User: How does this starting nanobody sit on its target, a RelE/ParE family toxin of a type II toxin-antitoxin system from Pseudomonadota?

Target: MTYSLDFDARALKEWQKLGDTLRQQLKKKLVEVLNNPRIEANRLHGLPDCYKIKLHSSGYRLVYQVIDQEVTVFVVAVDKRERDQAYRKASERLVQR

Starting design: QVQLQESGGGLVQAGGSLRLSCAASGSSFSLQLVGWYRQAPGKQRELVAHSLSTSVTMYADSVKGRFTISRDNAKNTVYLQMNSLKPEDTAVYYCNAIGAYDGGGAADYWGQGTQVTVSS

Computed backbone of the complex, before any changes:
Amino acid sequence: MTYSLDFDARALKEWQKLGDTLRQQLKKKLVEVLNNPRIEANRLHGLPDCYKIKLHSSGYRLVYQVIDQEVTVFVVAVDKRERDQAYRKASERLVQR
Amino acid sequence: QVQLQESGGGLVQAGGSLRLSCAASGSSFSLQLVGWYRQAPGKQRELVAHSLSTSVTMYADSVKGRFTISRDNAKNTVYLQMNSLKPEDTAVYYCNAIGAYDGGGAADYWGQGTQVTVSS
């Protein structure tokens, strides 16, 4: 089953600011996630049904939430891994959702 | 093997319109993340538009309000409607697609490009 992709508005703005090389790398990983969204090794245990995609060479992280009722992978934050910025932003945004 | 084929390029006067098409051929492949890029002589290839889903699109600032990306998943085809064309839009336009096979593998493909020339 293939999930649909959607973005928090703030995460989309973060995505738009990325260089195209980073976006292409994340797109390849996102396609894999859309076909298999629940990879336990990437789970973020402090957030409900949230997972991460990491780009090791650049230090960027994308946080997404799996919404089974909508068959959707919802991108919550895109930021550098430093000081857990993507995780912190995802936590704040999911509360406001 | 999957191939992407662009069509619809050509010569058009400033203010005119063109519609580019990009068809994916090959069994077991479906388009998921698609985009249009362009490269003018002496410049780096740049993003024009991409569609991350039916509801999520992004455009380069230089084309916002003039270009529209769309797709027909049943035909495995992506489109770029280009209105109010300017000489600065002159470039080779490339289709990019990332999609999945039935076995769950992801693959990244590029078309060979179609020339768009906008005369003043």
């Amino acid at each position: 089953m293939t999930y649909s992709l959607d973005f928090d508005a703030r995460a989309l703005k973060e995505w738009q600011k990325l260089g195209d090389t980073l976006r292409q790398q994340l797109k390849k990983k996102l396609v894999e996630v859309l076909n298999n969204p629940r990879i336990e090794a990437n789970r973020l245990h402090g957030l409900p049904d949230c997972y991460k995609i990491k780009l090791h060479s650049s230090g960027y992280r994308l946080v997404y939430q799996v919404i089974d009722q909508e068959v959707t992978v919802f991108v919550v934050a895109v930021d550098k891994r430093e000081r857990d910025q993507a995780y912190r932003k995802a936590s704040e945004r999911l509360v406001q959702r | 093997q999957v191939q992407l084929q662009e069509s619809g390029g050509g010569l058009v006067q400033a203010g005119g319109s063109l519609r580019l098409s990009c068809a994916a051929s090959g069994s077991s492949f479906s388009l998921q993340l698609v985009g249009w890029y362009r490269q003018a002589p002496g410049k780096q290839r740049e993003l024009v538009a991409h569609s991350l889903s039916t509801s999520v699109t992004m455009y380069a600032d230089s084309v916002k309000g003039r270009f529209t990306i769309s797709r027909d998943n049943a035909k495995n085809t992506v489109y770029l409607q280009m209105n109010s064309l300017k000489p600065e839009d002159t470039a080779v336009y490339y289709c990019n697609a990332i999609g999945a096979y039935d076995g769950g593998g992801a693959a990244d493909y590029w078309g060979q490009g179609t020339q768009v020339t906008v005369s003043s």

Expert: All structures and binding outcomes here are computed by a prediction model, not measured. Numbering is sequential along each chain, with no antibody scheme.

The binder's CDR2 covers the target's strand residues L5 and F7 and helical residues L12, W15 and Q16. Binder L33 and I98 rest against the target's K27 and V31. Among the polar links, binder H50 hydrogen-bonds to target W15 and K27, framework Y37 to D20, Q24 and K27, and N96 to Q24, while D108 forms a salt bridge with K28. This design is the first template, the best so far against which each round is compared.

User: If we mutate S to A at position 53, M to Q at position 58, I to E at position 98 and G to P at position 104, do we lose affinity?

Expert: Yes, predicted affinity falls sharply, and no reliable pose emerges. Alanine lacks the hydroxyl that lets binder S53 bond to the backbone of target L5, and E98 puts a charge where isoleucine meets target V31. Either could hurt, but the four mutations can't be separated.

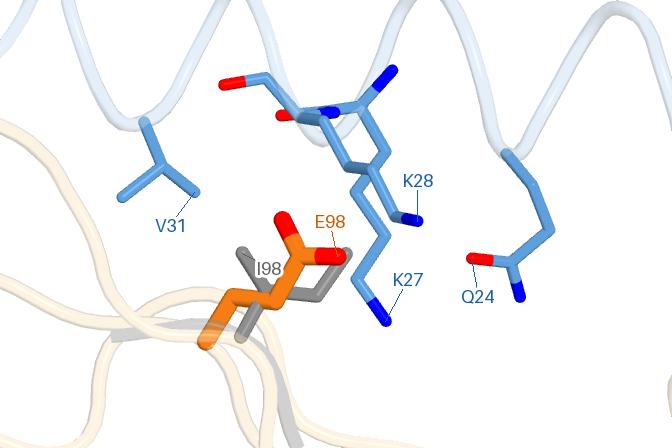
I to E at position 98 near target Q24, K27, K28 and V31, with the old side chain gray, the new one orange and target residues blue. In every panel, a dashed line is a polar contact in that particular model; the text follows the consensus of the predictions, so the two can differ.

User: How would L to I at position 33 change the interaction?

Expert: It is predicted to strengthen it, and this becomes the template. Both side chains, in CDR1, lie against the target's K27 and V31, so the contacts don't explain the gain. Isoleucine branches closer to the backbone and may fit more snugly.

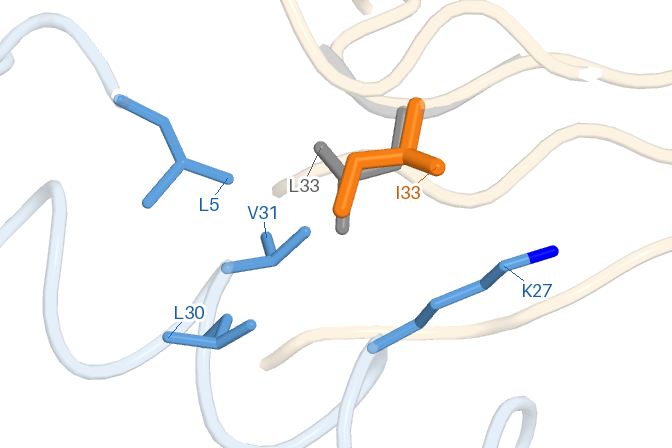
L to I at position 33, beside target K27 and V31.

User: With L to I at position 52, N to V at position 96, I to H at position 98 and D to N at position 108, would binding suffer?

Expert: Yes, modelled binding suffers badly, with no dependable placement. V96 cannot keep asparagine's hydrogen bond to target Q24, and N108 lacks the charge for the salt bridge to target K28. Two hydrophobic contact residues change too, so the cause stays open.

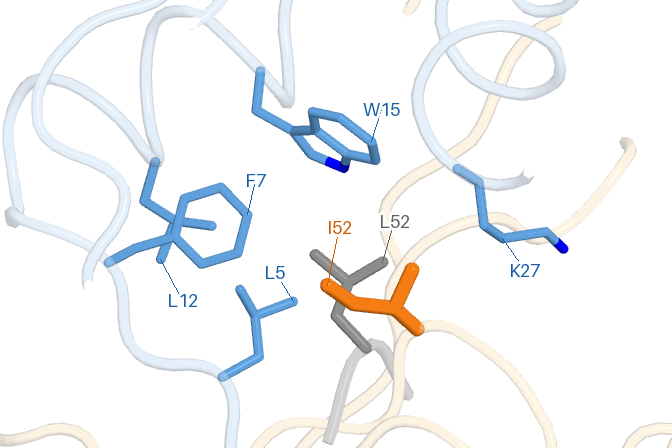
L to I at position 52, near target F7, W15 and K27.

User: Is L to V at position 52 alone an upgrade?

Expert: No, a predicted downgrade. The binder's leucine reaches target F7, W15 and K27. Valine keeps F7 and picks up L5 but loses the other two, probably because it is one carbon shorter.

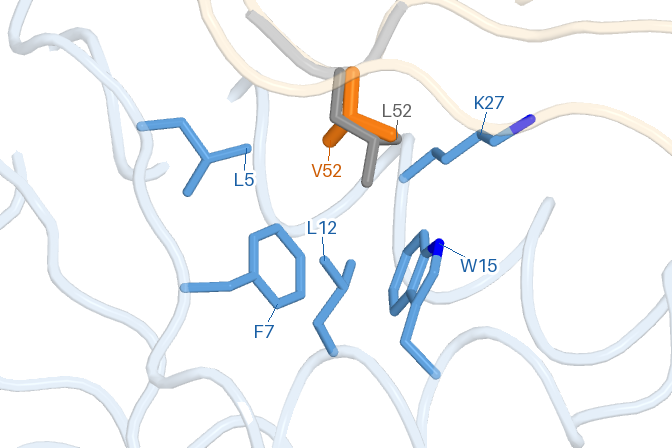
L to V at position 52, among target L5, F7, W15 and K27.

User: Do Y to L at position 59, N to R at position 96, G to E at position 99 and A to G at position 100 make this a weaker binder?

Expert: Yes, much weaker in the prediction, which finds no convincing pose. Binder Y59, G99 and A100 only graze the target, whereas N96 bonds to its Q24. A long, positive arginine near target K27 is a plausible problem, though it isn't tested alone.

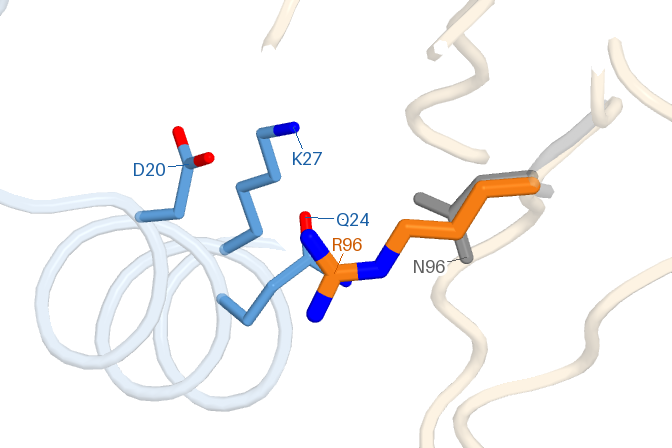
N to R at position 96, laid onto the earlier pose near target D20, Q24 and K27.

User: If we mutate M to L at position 58, do we lose affinity?

Expert: No, predicted affinity is kept. Leucine in this CDR2 position preserves methionine's contact with target Q16 and adds L12. That brings no clear benefit, so the template retains methionine.

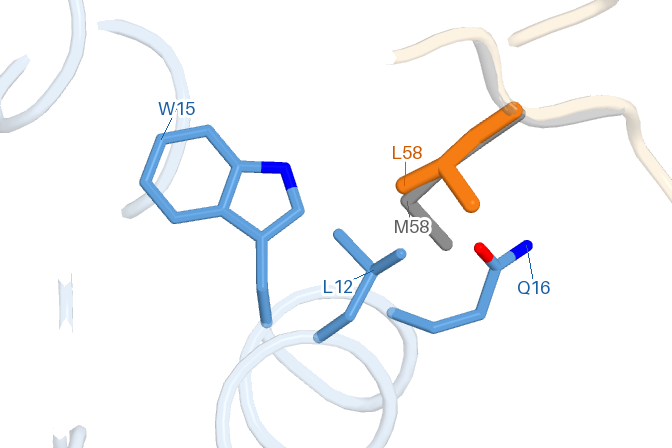
M to L at position 58, beside target L12, W15 and Q16.

User: How would V to I at position 56 change the interaction?

Expert: It likely wouldn't change it, going by the prediction. In the template, binder V56 touches target D6 and L12, and the larger isoleucine also reaches F7. There seems to be room for the extra carbon, but the mutation isn't adopted.

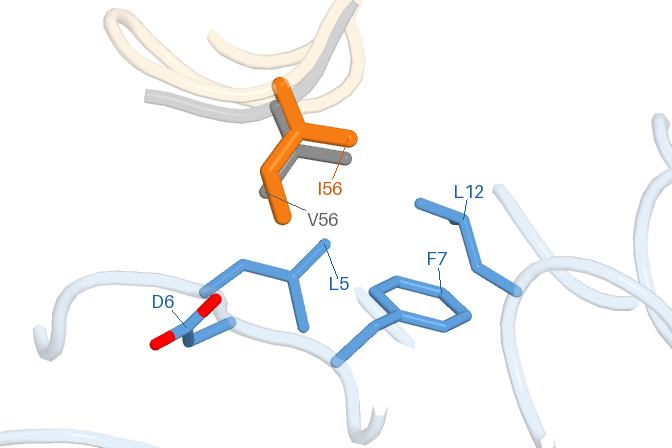
V to I at position 56, beside target D6, F7 and L12.

User: With S to R at position 30, V to I at position 56, T to L at position 57 and M to L at position 58, would binding suffer?

Expert: No, predicted binding actually improves, and all four enter the template. Binder R30 hydrogen-bonds to target T2, where serine has no lasting contact. I56 and L58 again add target F7 and L12, while position 57 stays out of steady contact. Binder D108 loses its salt bridge to target K28 and now bonds to Q24.

The mutations at 56 and 58 are each neutral alone, so the gain may come from R30, L57 or the combination.

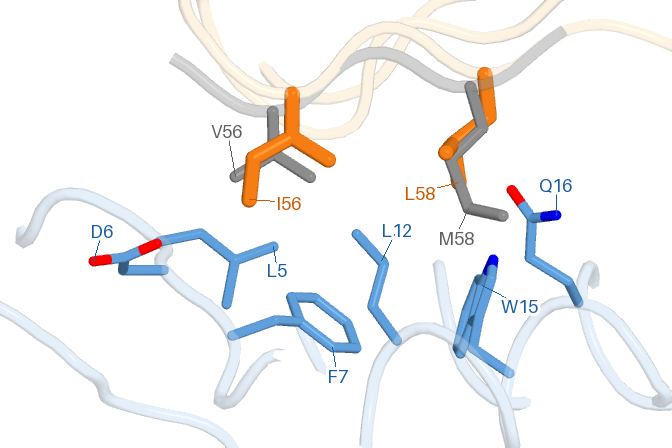
V to I at position 56 and M to L at position 58, near target F7, L12 and Q16.

User: Is it an upgrade to mutate S to D at position 53, I to L at position 56, L to P at position 58 and D to E at position 108?

Expert: No, a steep predicted downgrade, with no trustworthy pose. Proline may distort the CDR2 stretch that covers target L12 and Q16, and aspartate brings a charge beside the target's hydrophobic L5. These are only suspects among four simultaneous changes.

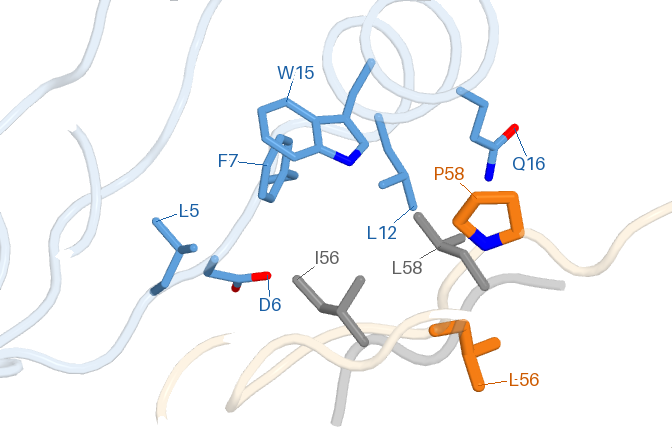
I to L at position 56 and L to P at position 58, near target F7, L12 and Q16.

User: Do I to E at position 33, I to A at position 56, L to Y at position 58 and N to G at position 96 weaken the binder?

Expert: Yes, it is expected to be far weaker, and its position is uncertain. E33 puts a charge by target V31, A56 offers less surface to target F7 and L12, and G96 has no side chain to bond with target Q24. Any of these, or the bulkier Y58, could contribute.

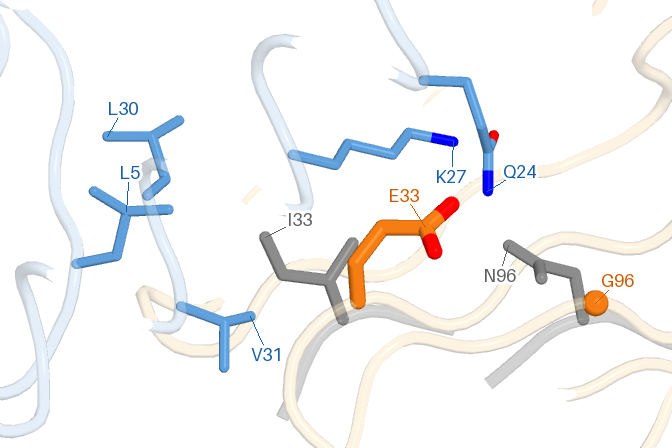
I to E at position 33 and N to G at position 96, laid onto the earlier pose near target Q24, K27 and V31.

User: If we mutate G to I at position 105, do we lose affinity?

Expert: No, computed affinity holds. Neither residue at this CDR3 position touches the target consistently, so the added hydrophobic surface apparently goes unused. The template keeps glycine.

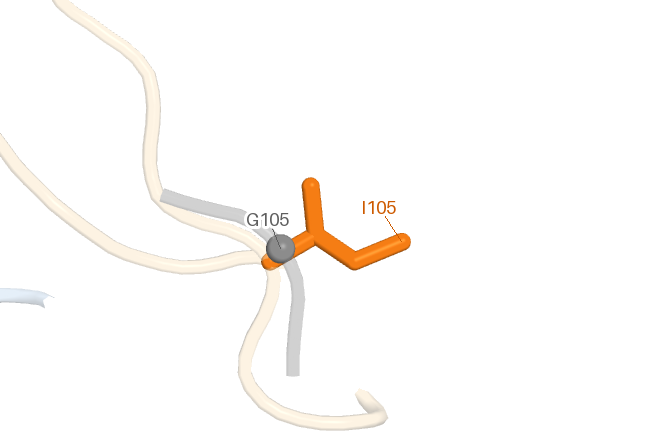
G to I at position 105, with no target residue close enough to draw.

User: How would R to K at position 30, L to K at position 52, S to F at position 53 and D to E at position 108 change the interaction?

Expert: They would greatly weaken it in the model, leaving no credible pose. K52 places a charge where leucine nestles against target F7 and W15, and F53 may crowd target L5. The milder swaps alter the binder's hydrogen-bond partners for target T2 and Q24, so they can't be cleared either.

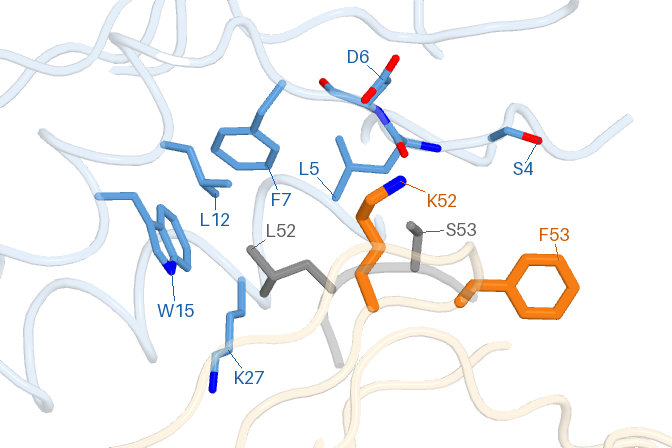
L to K at position 52 and S to F at position 53, laid onto the earlier pose near target L5, F7 and W15.

User: With R to K at position 30, L to Y at position 52, S to Q at position 53 and I to L at position 56, would binding suffer?

Expert: Yes, predicted binding suffers heavily, and the pose shifts. Binder Y52 keeps target F7 and W15, adds L12 and hydrogen-bonds to W15. But K30 loses target T2, Q53 only brushes the strand, and L56 retains just L12. Binder Q32 leaves target V31 and N35 for the backbone of L5, and I33 trades K27 for L5. The new contacts seem not to repay this displacement.

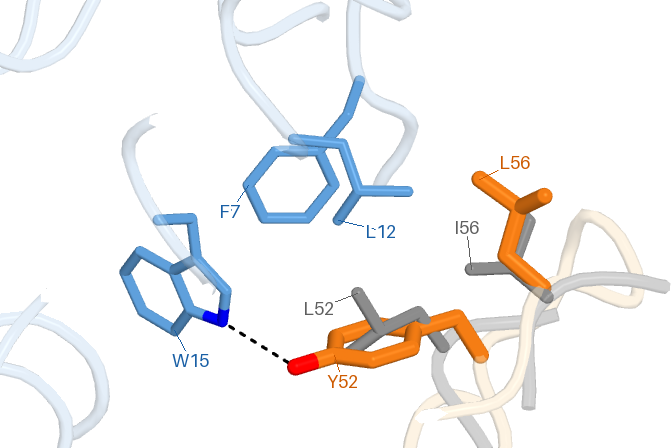
L to Y at position 52 and I to L at position 56, with the old binder laid onto the new pose by target F7, L12 and W15.

User: Is S to G at position 28 an upgrade?

Expert: No, more of a predicted sidegrade, so serine stays. This CDR1 position has no steady target contact either way. Elsewhere, binder S53 slips off target L5 without evident cost.

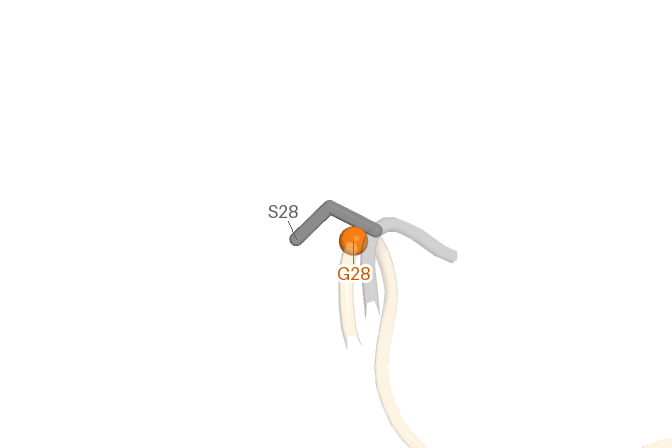
S to G at position 28, with no target residue near enough to show.

User: Do Q to Y at position 32, H to I at position 50, L to M at position 52 and I to W at position 56 make it a weaker binder?

Expert: Yes, far weaker by prediction, without a settled pose. I50 cannot make histidine's hydrogen bonds to target W15 and K27, Y32 replaces the amide that bonds to target N35, and W56 may be too bulky beside target F7 and L12. Their individual effects are unknown.

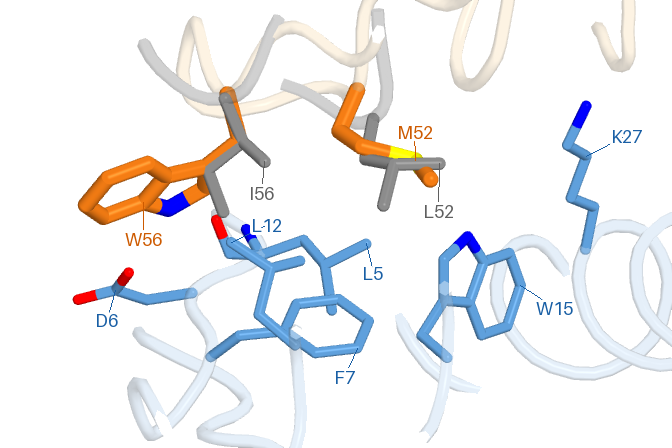
I to W at position 56 and L to M at position 52, laid onto the earlier pose near target F7, L12 and W15.

User: If we mutate S to N at position 53, L to N at position 58, I to T at position 98 and G to V at position 99, do we lose affinity?

Expert: Yes, predicted affinity drops steeply. Binder N53, N58 and T98 form hydrogen bonds to the target's L5 backbone, Q16 and K27 respectively, while V99, like glycine, merely skims V31. However, position 58 loses target L12, binder Y37 and H50 lose their bonds to K27, and Q32 loses N35. The new polar links may be poor substitutes for hydrophobic packing and the existing bonds.

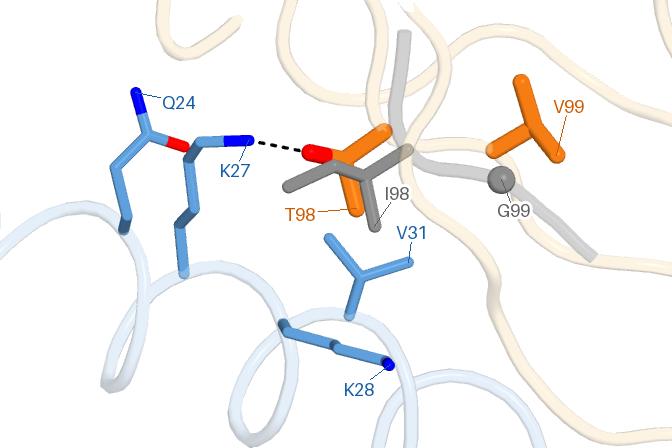
I to T at position 98 and G to V at position 99, near target K27, K28 and V31.

User: Which design is best overall?

Expert: The template from round eight, which has a confident modelled interface and is predicted to bind better than the start. It carries R30, I33, I56, L57 and L58.

Final design: QVQLQESGGGLVQAGGSLRLSCAASGSSFRLQIVGWYRQAPGKQRELVAHSLSTSILLYADSVKGRFTISRDNAKNTVYLQMNSLKPEDTAVYYCNAIGAYDGGGAADYWGQGTQVTVSS

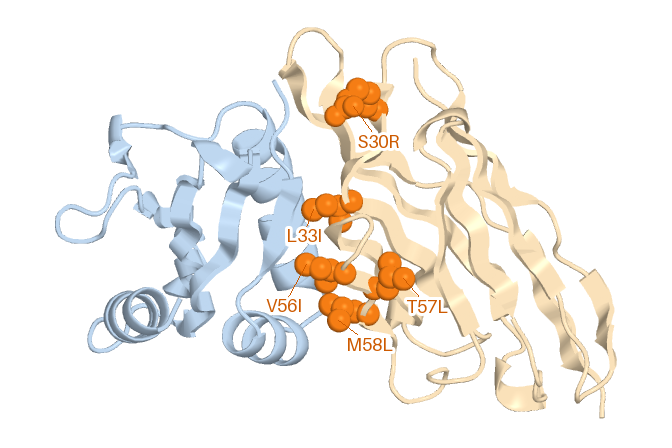
The final complex, with the target pale blue, the binder pale orange and side chains that differ from the start as orange spheres.

User: What does this target want from a binder?

Expert: The predictions favor medium-sized hydrophobic side chains on two patches. Binder L52, I56 and L58 cover the target's F7, L12, W15 and Q16, while I33 and I98 meet its K27 and V31. Single mutations give the firmest evidence: isoleucine beats leucine at 33, leucine beats valine at 52, and either V or I at 56 and M or L at 58 serves.

Around these, the favored design has a small serine at 53 and polar partners for the target: R30 for T2, Q32 for N35, H50 for W15 and K27, Y37 for Q24 and K27, and N96 and D108 for Q24. None of these is tested alone, and the salt bridge to target K28 appears dispensable.

The predictions argue against shortening position 52. Less certainly, since these changes come in groups, they disfavor charged, polar or bulky replacements on the hydrophobic patches, proline at 58, and removing the hydrogen-bonding side chains at 50 and 96.